Antibody Fv variants against a bacterial gluconate 2-dehydrogenase subunit 3 family protein

The binder covers a surface of helix, strand and loop on a bacterial gluconate 2-dehydrogenase subunit 3 family protein, where aromatic side chains lie among charged and polar ones. All structures here are predictions, and each effect on binding is computed from the modelled interface rather than measured.

Target sequence: MSAERGSTDQVDDLIELLAPFIDPIIERINVDEFTTVEFIDVMQQDPPTAAAYAEAVRRWHENNPEYAKLVIHGQVIPQLLRRSALVEWAGFAYGEHDPYAVPAWWRKTRST

Starting Fv: VH: QVQLQESGPGLVKPSETLSLTCTVSGFSLTRYSLHWVRQAPGKGLEWLGVISHRGKKGYNTPFTSRLTISVDTSKNQFSLKLSSVTAADTAVYYCARQDNSAFAHWGQGTLVTVSS VL: EIVLTQSPDFQSVTPKEKVTITCRASQSVFDNLHWYQQKPDQSPKLLIKHATTLESGIPSRFSGSGSGTDFTLTINSLEAEDAATYYCQQDYTGRSTFGQGTKLEIK

Here is the predicted structure of the unmutated complex.
Amino acid sequence: MSAERGSTDQVDDLIELLAPFIDPIIERINVDEFTTVEFIDVMQQDPPTAAAYAEAVRRWHENNPEYAKLVIHGQVIPQLLRRSALVEWAGFAYGEHDPYAVPAWWRKTRST
Amino acid sequence: QVQLQESGPGLVKPSETLSLTCTVSGFSLTRYSLHWVRQAPGKGLEWLGVISHRGKKGYNTPFTSRLTISVDTSKNQFSLKLSSVTAADTAVYYCARQDNSAFAHWGQGTLVTVSS
Amino acid sequence: EIVLTQSPDFQSVTPKEKVTITCRASQSVFDNLHWYQQKPDQSPKLLIKHATTLESGIPSRFSGSGSGTDFTLTINSLEAEDAATYYCQQDYTGRSTFGQGTKLEIK
Repeated sequence: MSAERGSTDQVDDLIELLAPFIDPIIERINVDEFTTVEFIDVMQQDPPTAAAYAEAVRRWHENNPEYAKLVIHGQVIPQLLRRSALVEWAGFAYGEHDPYAVPAWWRKTRST
Repeated sequence: QVQLQESGPGLVKPSETLSLTCTVSGFSLTRYSLHWVRQAPGKGLEWLGVISHRGKKGYNTPFTSRLTISVDTSKNQFSLKLSSVTAADTAVYYCARQDNSAFAHWGQGTLVTVSS
Repeated sequence: EIVLTQSPDFQSVTPKEKVTITCRASQSVFDNLHWYQQKPDQSPKLLIKHATTLESGIPSRFSGSGSGTDFTLTINSLEAEDAATYYCQQDYTGRSTFGQGTKLEIK
């Protein structure tokens, strides 16, 4: 992928990087609904997925990690969750706080 | 099959309260965010507000003092009340279900005319 | 409040032509932009979600592109049935706004 093709190519790069981690994290969450923030918190507690998140921040823009987190929280993770067969998008999480993006609710599609 | 249908009066007098009901079928209204959108004759779409699947409400700023959205799960209905109406509130009113942040399912719309 | 500005407001086009409609957001909405078609006396119909994803059942002549602030809806070979008004919509903040609309007439 050429970096000269703009931010869409960079988003696809991060999607590819993080995709292997999405379903395993969903399966480790013991409740039937969770927010995007809660998902990312779990991602950051597990060393391999935390390393993948840190690499995603670095790849996007090493000199502006706060903007990288806006993209990761607001676009990359939500796109990956939308693509997973294990969850469905269940609405914006009104009243929940994330400094980078408005979080959403995600509802598991399968029992256990 | 997912269906939404608006119902209410066709005519409302100025200064009174406009009340509309959206009846749903094919899904549980407690699992989705449900929205009201209106369209004045010959004009564009205007978002009015939402009730989330967890009962949180959000209203478009111009309507904060006049608009109430509520739900009755036993009747598969959610409702809109808009108080102190004027001719500017004449519009087709739509209810919509939000899927993956987009409005994938709309009712047929109901025209409300505000006139003496 | 995020303002969406569409261009053009109106366009008269010949069947089989390629048509491009733009939507510009007053601030980045990332990919949280959706496109709708509305024919006279009908409800809006979702065409494109998240800027680029074609909704199931929508003809492949429709496509969406863009990210951030600048978005485009393209109709590659216009059909007579595509005469309608087109709206972009964002909900990045969980508070939706719509563009003012673009009316297409077919000649």

Numbering is sequential along each chain, and binder residues are marked heavy or light. At the start, the heavy chain mainly covers target E33, the stretch from E88 to Y94, W105 and R107. The light chain meets the target's helical residues between L70 and R82 and also reaches F92 and Y94. Each mutant is compared with the reference, the best design so far, initially the starting Fv.

Light D91→R replaces a CDR-L3 aspartate that rests against target F92. The mutant ranks far worse, and no reliable complex is predicted. The long, charged arginine probably cannot fit beside the ring.

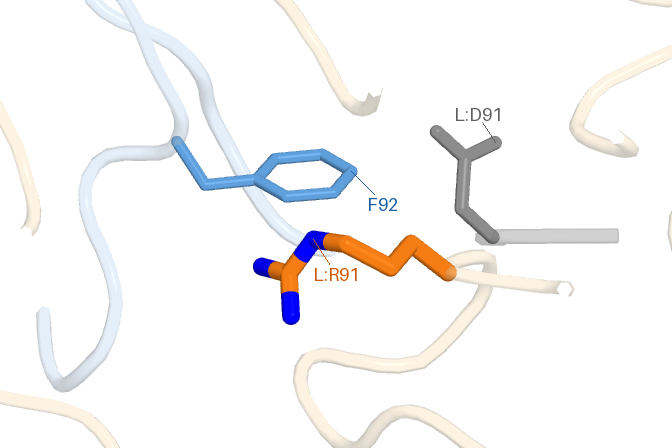
Light D91→R beside target F92, with the old side chain in gray, the new in orange and target residues in blue. Each close-up shows one of several predicted models, with close polar atoms joined by dashes; the text goes by what most predictions agree on, which may be fewer bonds.

Light F30→W enlarges a CDR-L1 ring that lies against target L70, V71 and Q75. Predicted binding is essentially unchanged, and the reference stands. The Fv adopts a different pose, with tryptophan on target P47 and P48, so the tie says little about how this ring suits the original site.

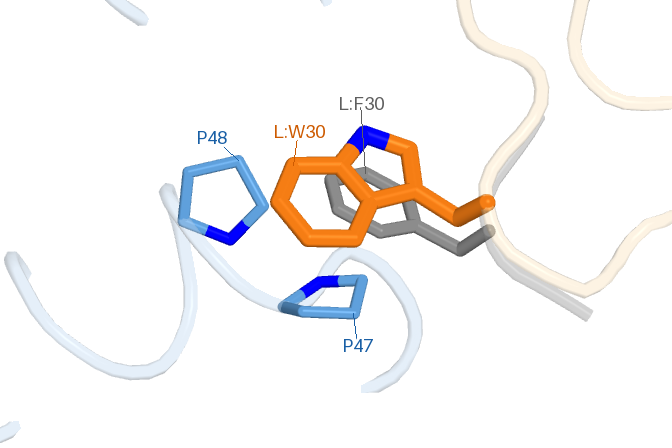
Light F30→W with target P47 and P48, the old binder laid onto the new pose.

Heavy S101→E changes a CDR-H3 serine touching target W89 and F92. The substitution is computed to be favorable and enters the reference. Glutamate keeps both contacts and adds a salt bridge to target R82, which likely outweighs the loss of the hydrogen bond from light H50 to that arginine.

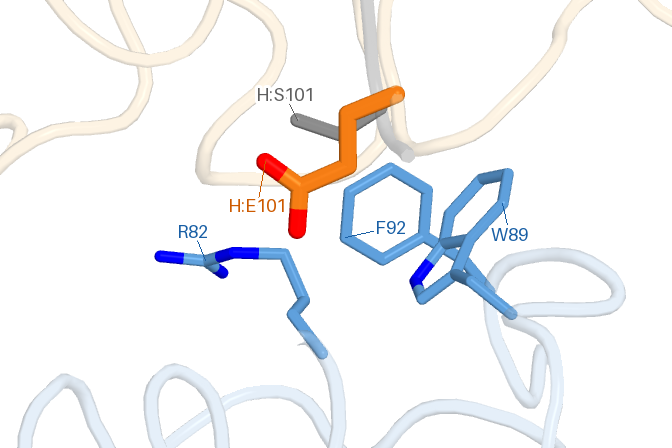
Heavy S101→E with target R82, W89 and F92.

Heavy H53→I / light D31→S alters both chains. The CDR-H2 histidine hydrogen-bonds to target E33 and the A90 backbone and touches A90 and W105, while the CDR-L1 aspartate hydrogen-bonds to target Q79 and pairs with R82. This mutant is predicted to bind far worse and has no dependable pose. Lost polar bonds are a plausible cause, but neither substitution can be singled out.

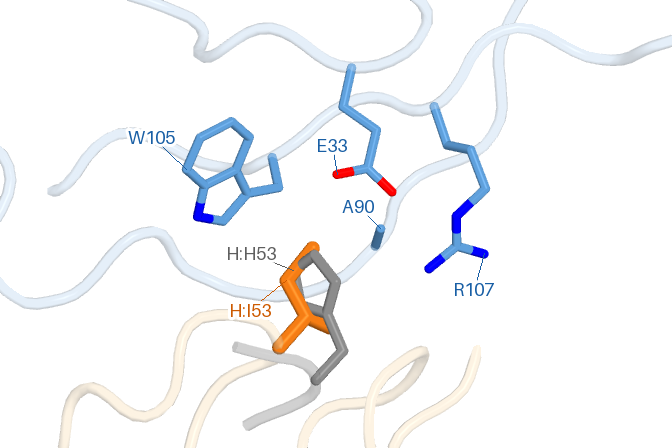
Heavy H53→I with target E33, A90, W105 and R107.

Light G94→S adds a side chain in CDR-L3, where the glycine backbone hydrogen-bonds to target Y94. It ranks worse. Serine touches the tyrosine without that bond, and a hydrogen bond from light S67 to target T8 also disappears. Glycine may permit a backbone shape that serine disfavors.

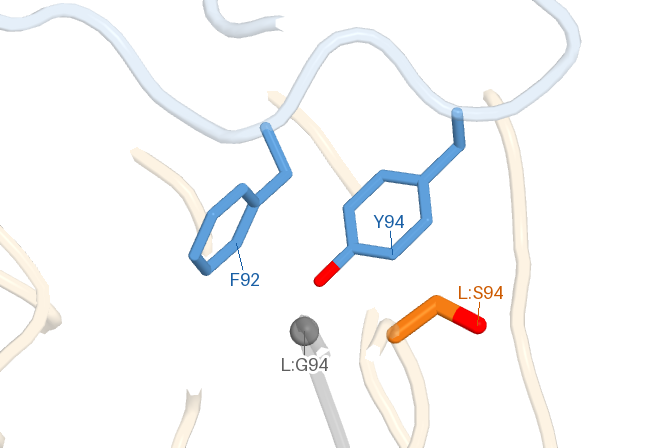
Light G94→S with target F92 and Y94.

Heavy S33→Y replaces a CDR-H1 serine that only grazes target G91. The change is computed to be strongly unfavorable, leaving the Fv's placement uncertain. So close to the target's strand, there is probably no room for tyrosine.

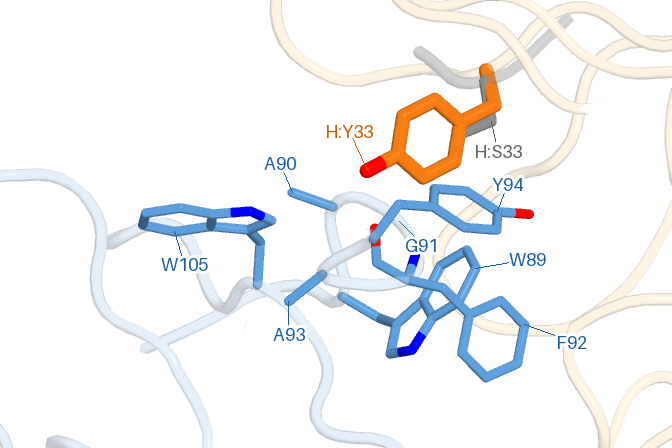
Heavy S33→Y laid onto the earlier design's pose, with target W89 through Y94 and W105.

Heavy R54→Y exchanges a CDR-H2 arginine that forms a salt bridge with target E33 and leans on W105. Predicted binding is much worse, and no convincing pose emerges. Tyrosine could in principle lie against tryptophan, but it cannot supply the positive charge, which seems to matter here.

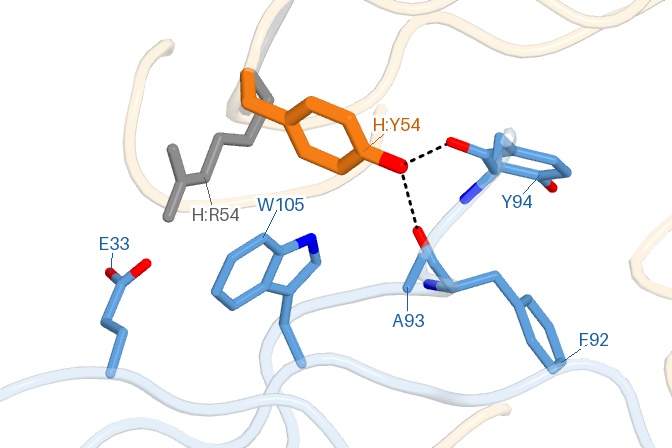
Heavy R54→Y with target E33, F92, Y94 and W105.

Light F30→H puts a smaller, more polar ring in place of the phenylalanine, which in the current reference contacts target Q75. The mutant ranks worse. Histidine touches target V71, G74 and Q75, while light D31 shifts its packing from target Q79 to Q75 and light S67 loses its bond to target T8. Hydrophobic character may count for more here than reaching additional neighbors.

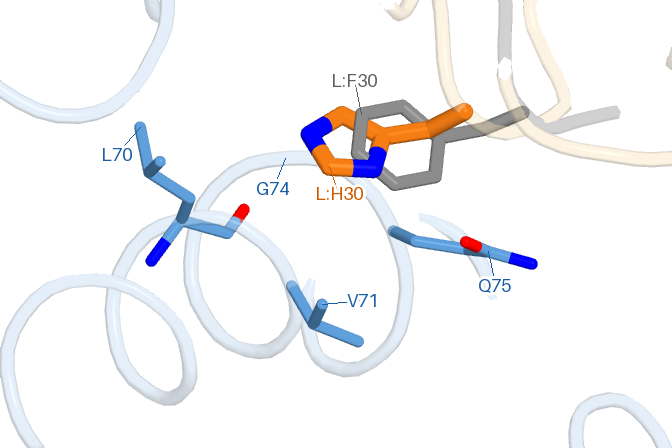
Light F30→H with target L70, V71, G74 and Q75.

Heavy N100→W enlarges a CDR-H3 residue in marginal contact with target R82 and W89. It is computed to be unfavorable. Tryptophan lies against target R82, E88 and W89, and the bond between light S67 and target T8 is lost. The added packing does not explain the decline, though covering charged groups with a large ring may carry a cost.

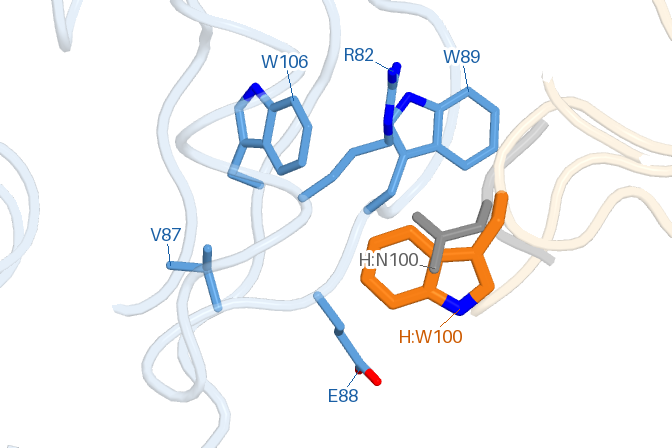
Heavy N100→W with target R82, E88 and W89.

Light F30→Q trades the ring on target Q75 for a flexible amide. This mutant is predicted to bind worse. Glutamine reaches target G74 and Q75, but light D31 no longer lies against target Q79, and light S67 again loses target T8. As with histidine, a polar side chain appears to suit this helical patch less well than phenylalanine.

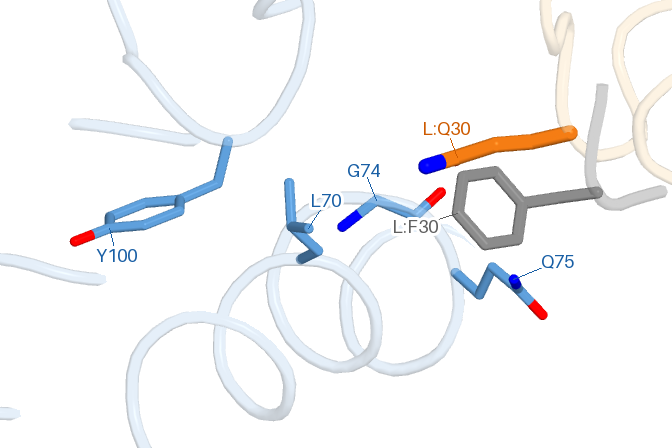
Light F30→Q with target L70, G74, Q75 and Y100.

Heavy R31→G removes a CDR-H1 side chain that lies along target R107 despite their like charges, at a position that also makes a backbone hydrogen bond to R107. The mutant ranks far worse and cannot be placed reliably. Lost packing and a looser loop probably outweigh any relief from repulsion.

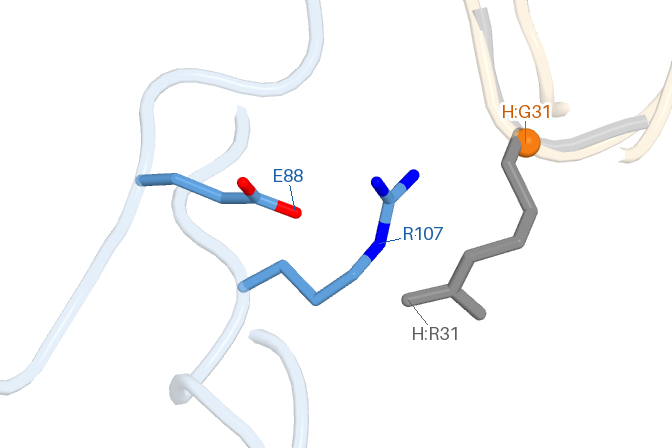
Heavy R31→G with target E88 and R107.

Heavy S52→L changes a small CDR-H2 residue set against target Y94. The substitution is computed to be highly unfavorable, with no trustworthy complex. Although leucine often suits an aromatic neighbor, this spot is likely too tight for it.

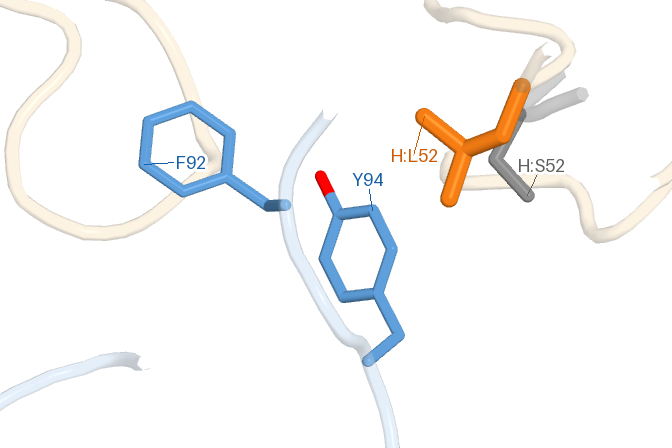
Heavy S52→L with target F92 and Y94.

Light Y92→R replaces a CDR-L3 tyrosine that brushes target G74, F92, A101 and V102. The mutant ranks better and becomes the reference. Arginine only skims target F92 and V102, so its own contacts do not explain the gain. Light F30 now also touches target G74, suggesting that the neighboring loop settles more closely.

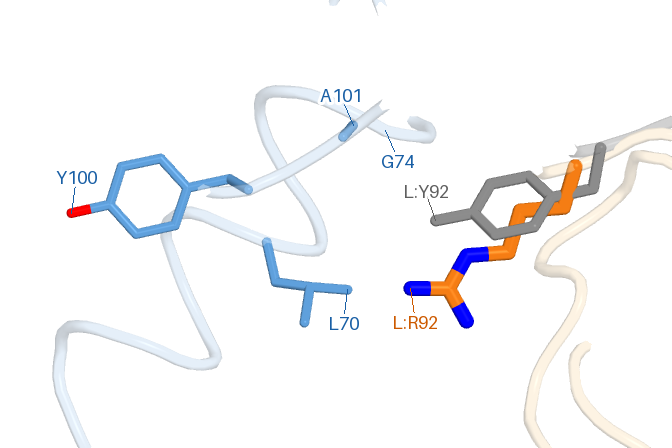
Light Y92→R with target L70, G74, Y100 and A101.

Light G94→S recurs on this new reference, where glycine still makes its backbone hydrogen bond to target Y94. Once more, predicted binding is worse. Simple contact with the tyrosine replaces the bond, and light F30 loses target G74. The same result on two backgrounds supports a preference for glycine.

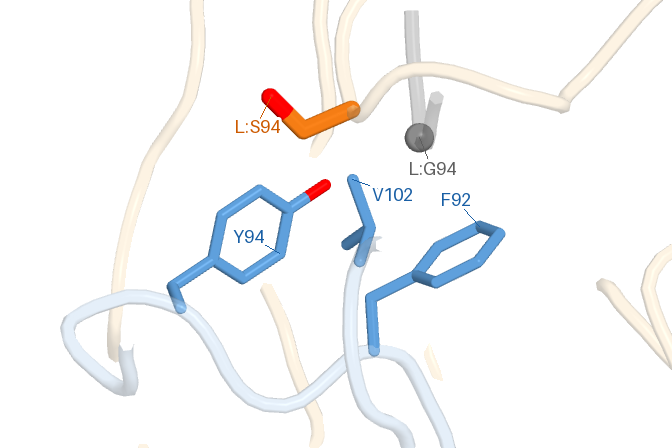
Light G94→S with target F92, Y94 and V102.

Light D91→S shortens and neutralizes the aspartate resting on target F92. It is computed to be favorable and is carried forward. Serine makes only faint contact with the ring. Taken with the arginine mutant, this suggests that the position prefers a small, uncharged residue, perhaps because burying either charge is costly.

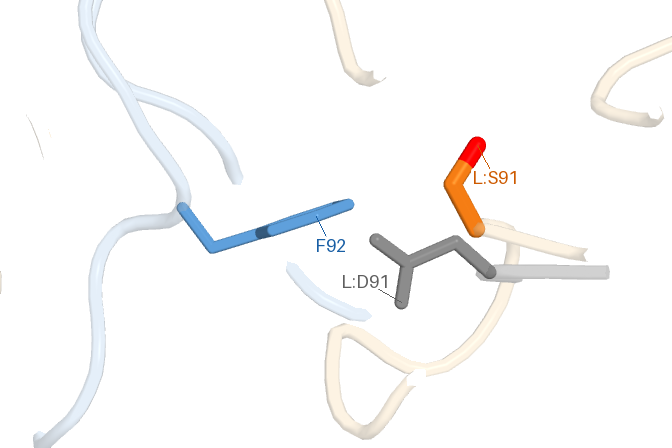
Light D91→S with target F92.

Heavy E101→P replaces the CDR-H3 glutamate, which in this reference touches target W89 and F92 without a steady salt bridge. The mutant is predicted to bind far worse. Proline keeps W89 but loses F92, while heavy N100 gains contact with target W89. Unlike serine or glutamate, proline restricts the backbone and lacks an amide hydrogen, so it may distort the loop.

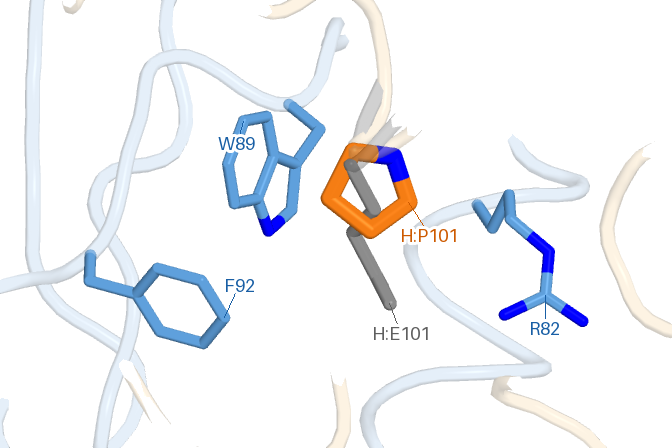
Heavy E101→P with target R82, W89 and F92.

Heavy G58→K / light N32→H changes a CDR-H2 glycine with no consistent target contact and a CDR-L1 asparagine that just reaches target R82. The pair ranks better and joins the reference. Lysine lies against target Y94, histidine hydrogen-bonds to the backbone of target G74, and heavy E101 regains its salt bridge with target R82. Any of these could contribute, so the credit cannot be divided between the substitutions.

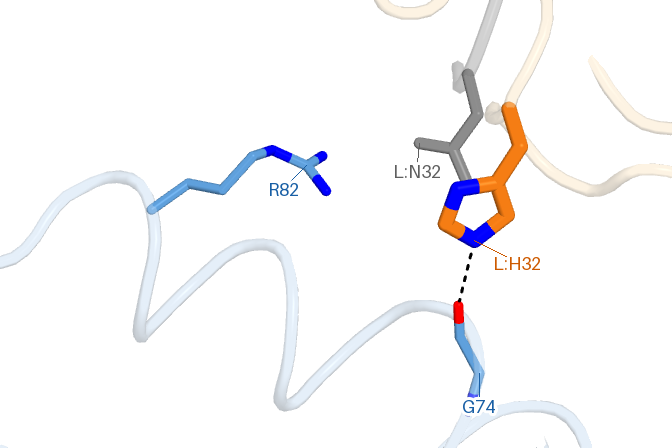
Light N32→H with target G74 and R82.

The best design overall carries heavy G58→K / heavy S101→E / light N32→H / light D91→S / light Y92→R. It ranks far better than the start, and its interface is predicted with confidence.

Final Fv: VH: QVQLQESGPGLVKPSETLSLTCTVSGFSLTRYSLHWVRQAPGKGLEWLGVISHRGKKKYNTPFTSRLTISVDTSKNQFSLKLSSVTAADTAVYYCARQDNEAFAHWGQGTLVTVSS VL: EIVLTQSPDFQSVTPKEKVTITCRASQSVFDHLHWYQQKPDQSPKLLIKHATTLESGIPSRFSGSGSGTDFTLTINSLEAEDAATYYCQQSRTGRSTFGQGTKLEIK

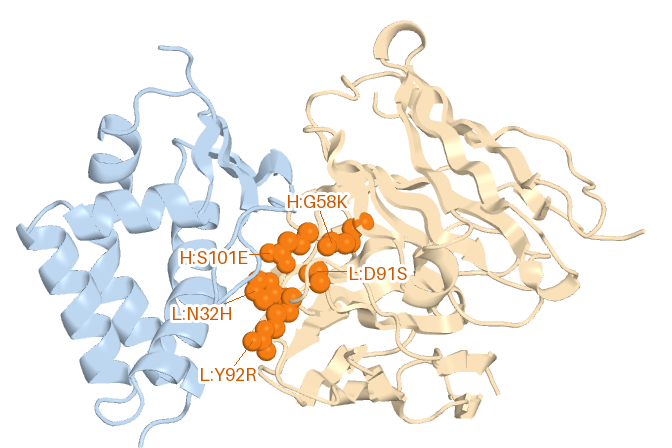
The whole final complex, with the target in pale blue, the binder in pale orange and side chains that differ from the start as orange spheres.

The predictions favor a binder that fits closely around the target's aromatic residues and pairs with the charges beside them. Heavy E101 does both, covering target W89 and F92 and sharing target R82 with light D31 and H50. Heavy H53 and R54 offer hydrogen bonding and positive charge to target E33 while lying against W105, and heavy R31 spans target E88 and R107. On the helical patch, the favored arrangement has hydrophobic light F30 near hydrogen-bonding light H32, although that histidine is supported only together with heavy K58 on target Y94.

Near target G91, F92 and Y94, the predictions favor small residues: serine at heavy 33, heavy 52 and light 91, and glycine at light 94. They also prefer arginine to tyrosine at light 92, for reasons that remain unclear. They weigh against added bulk at the small positions or at heavy 100, polar replacements for light F30, proline at heavy 101, and loss of the arginines at heavy 31 and 54.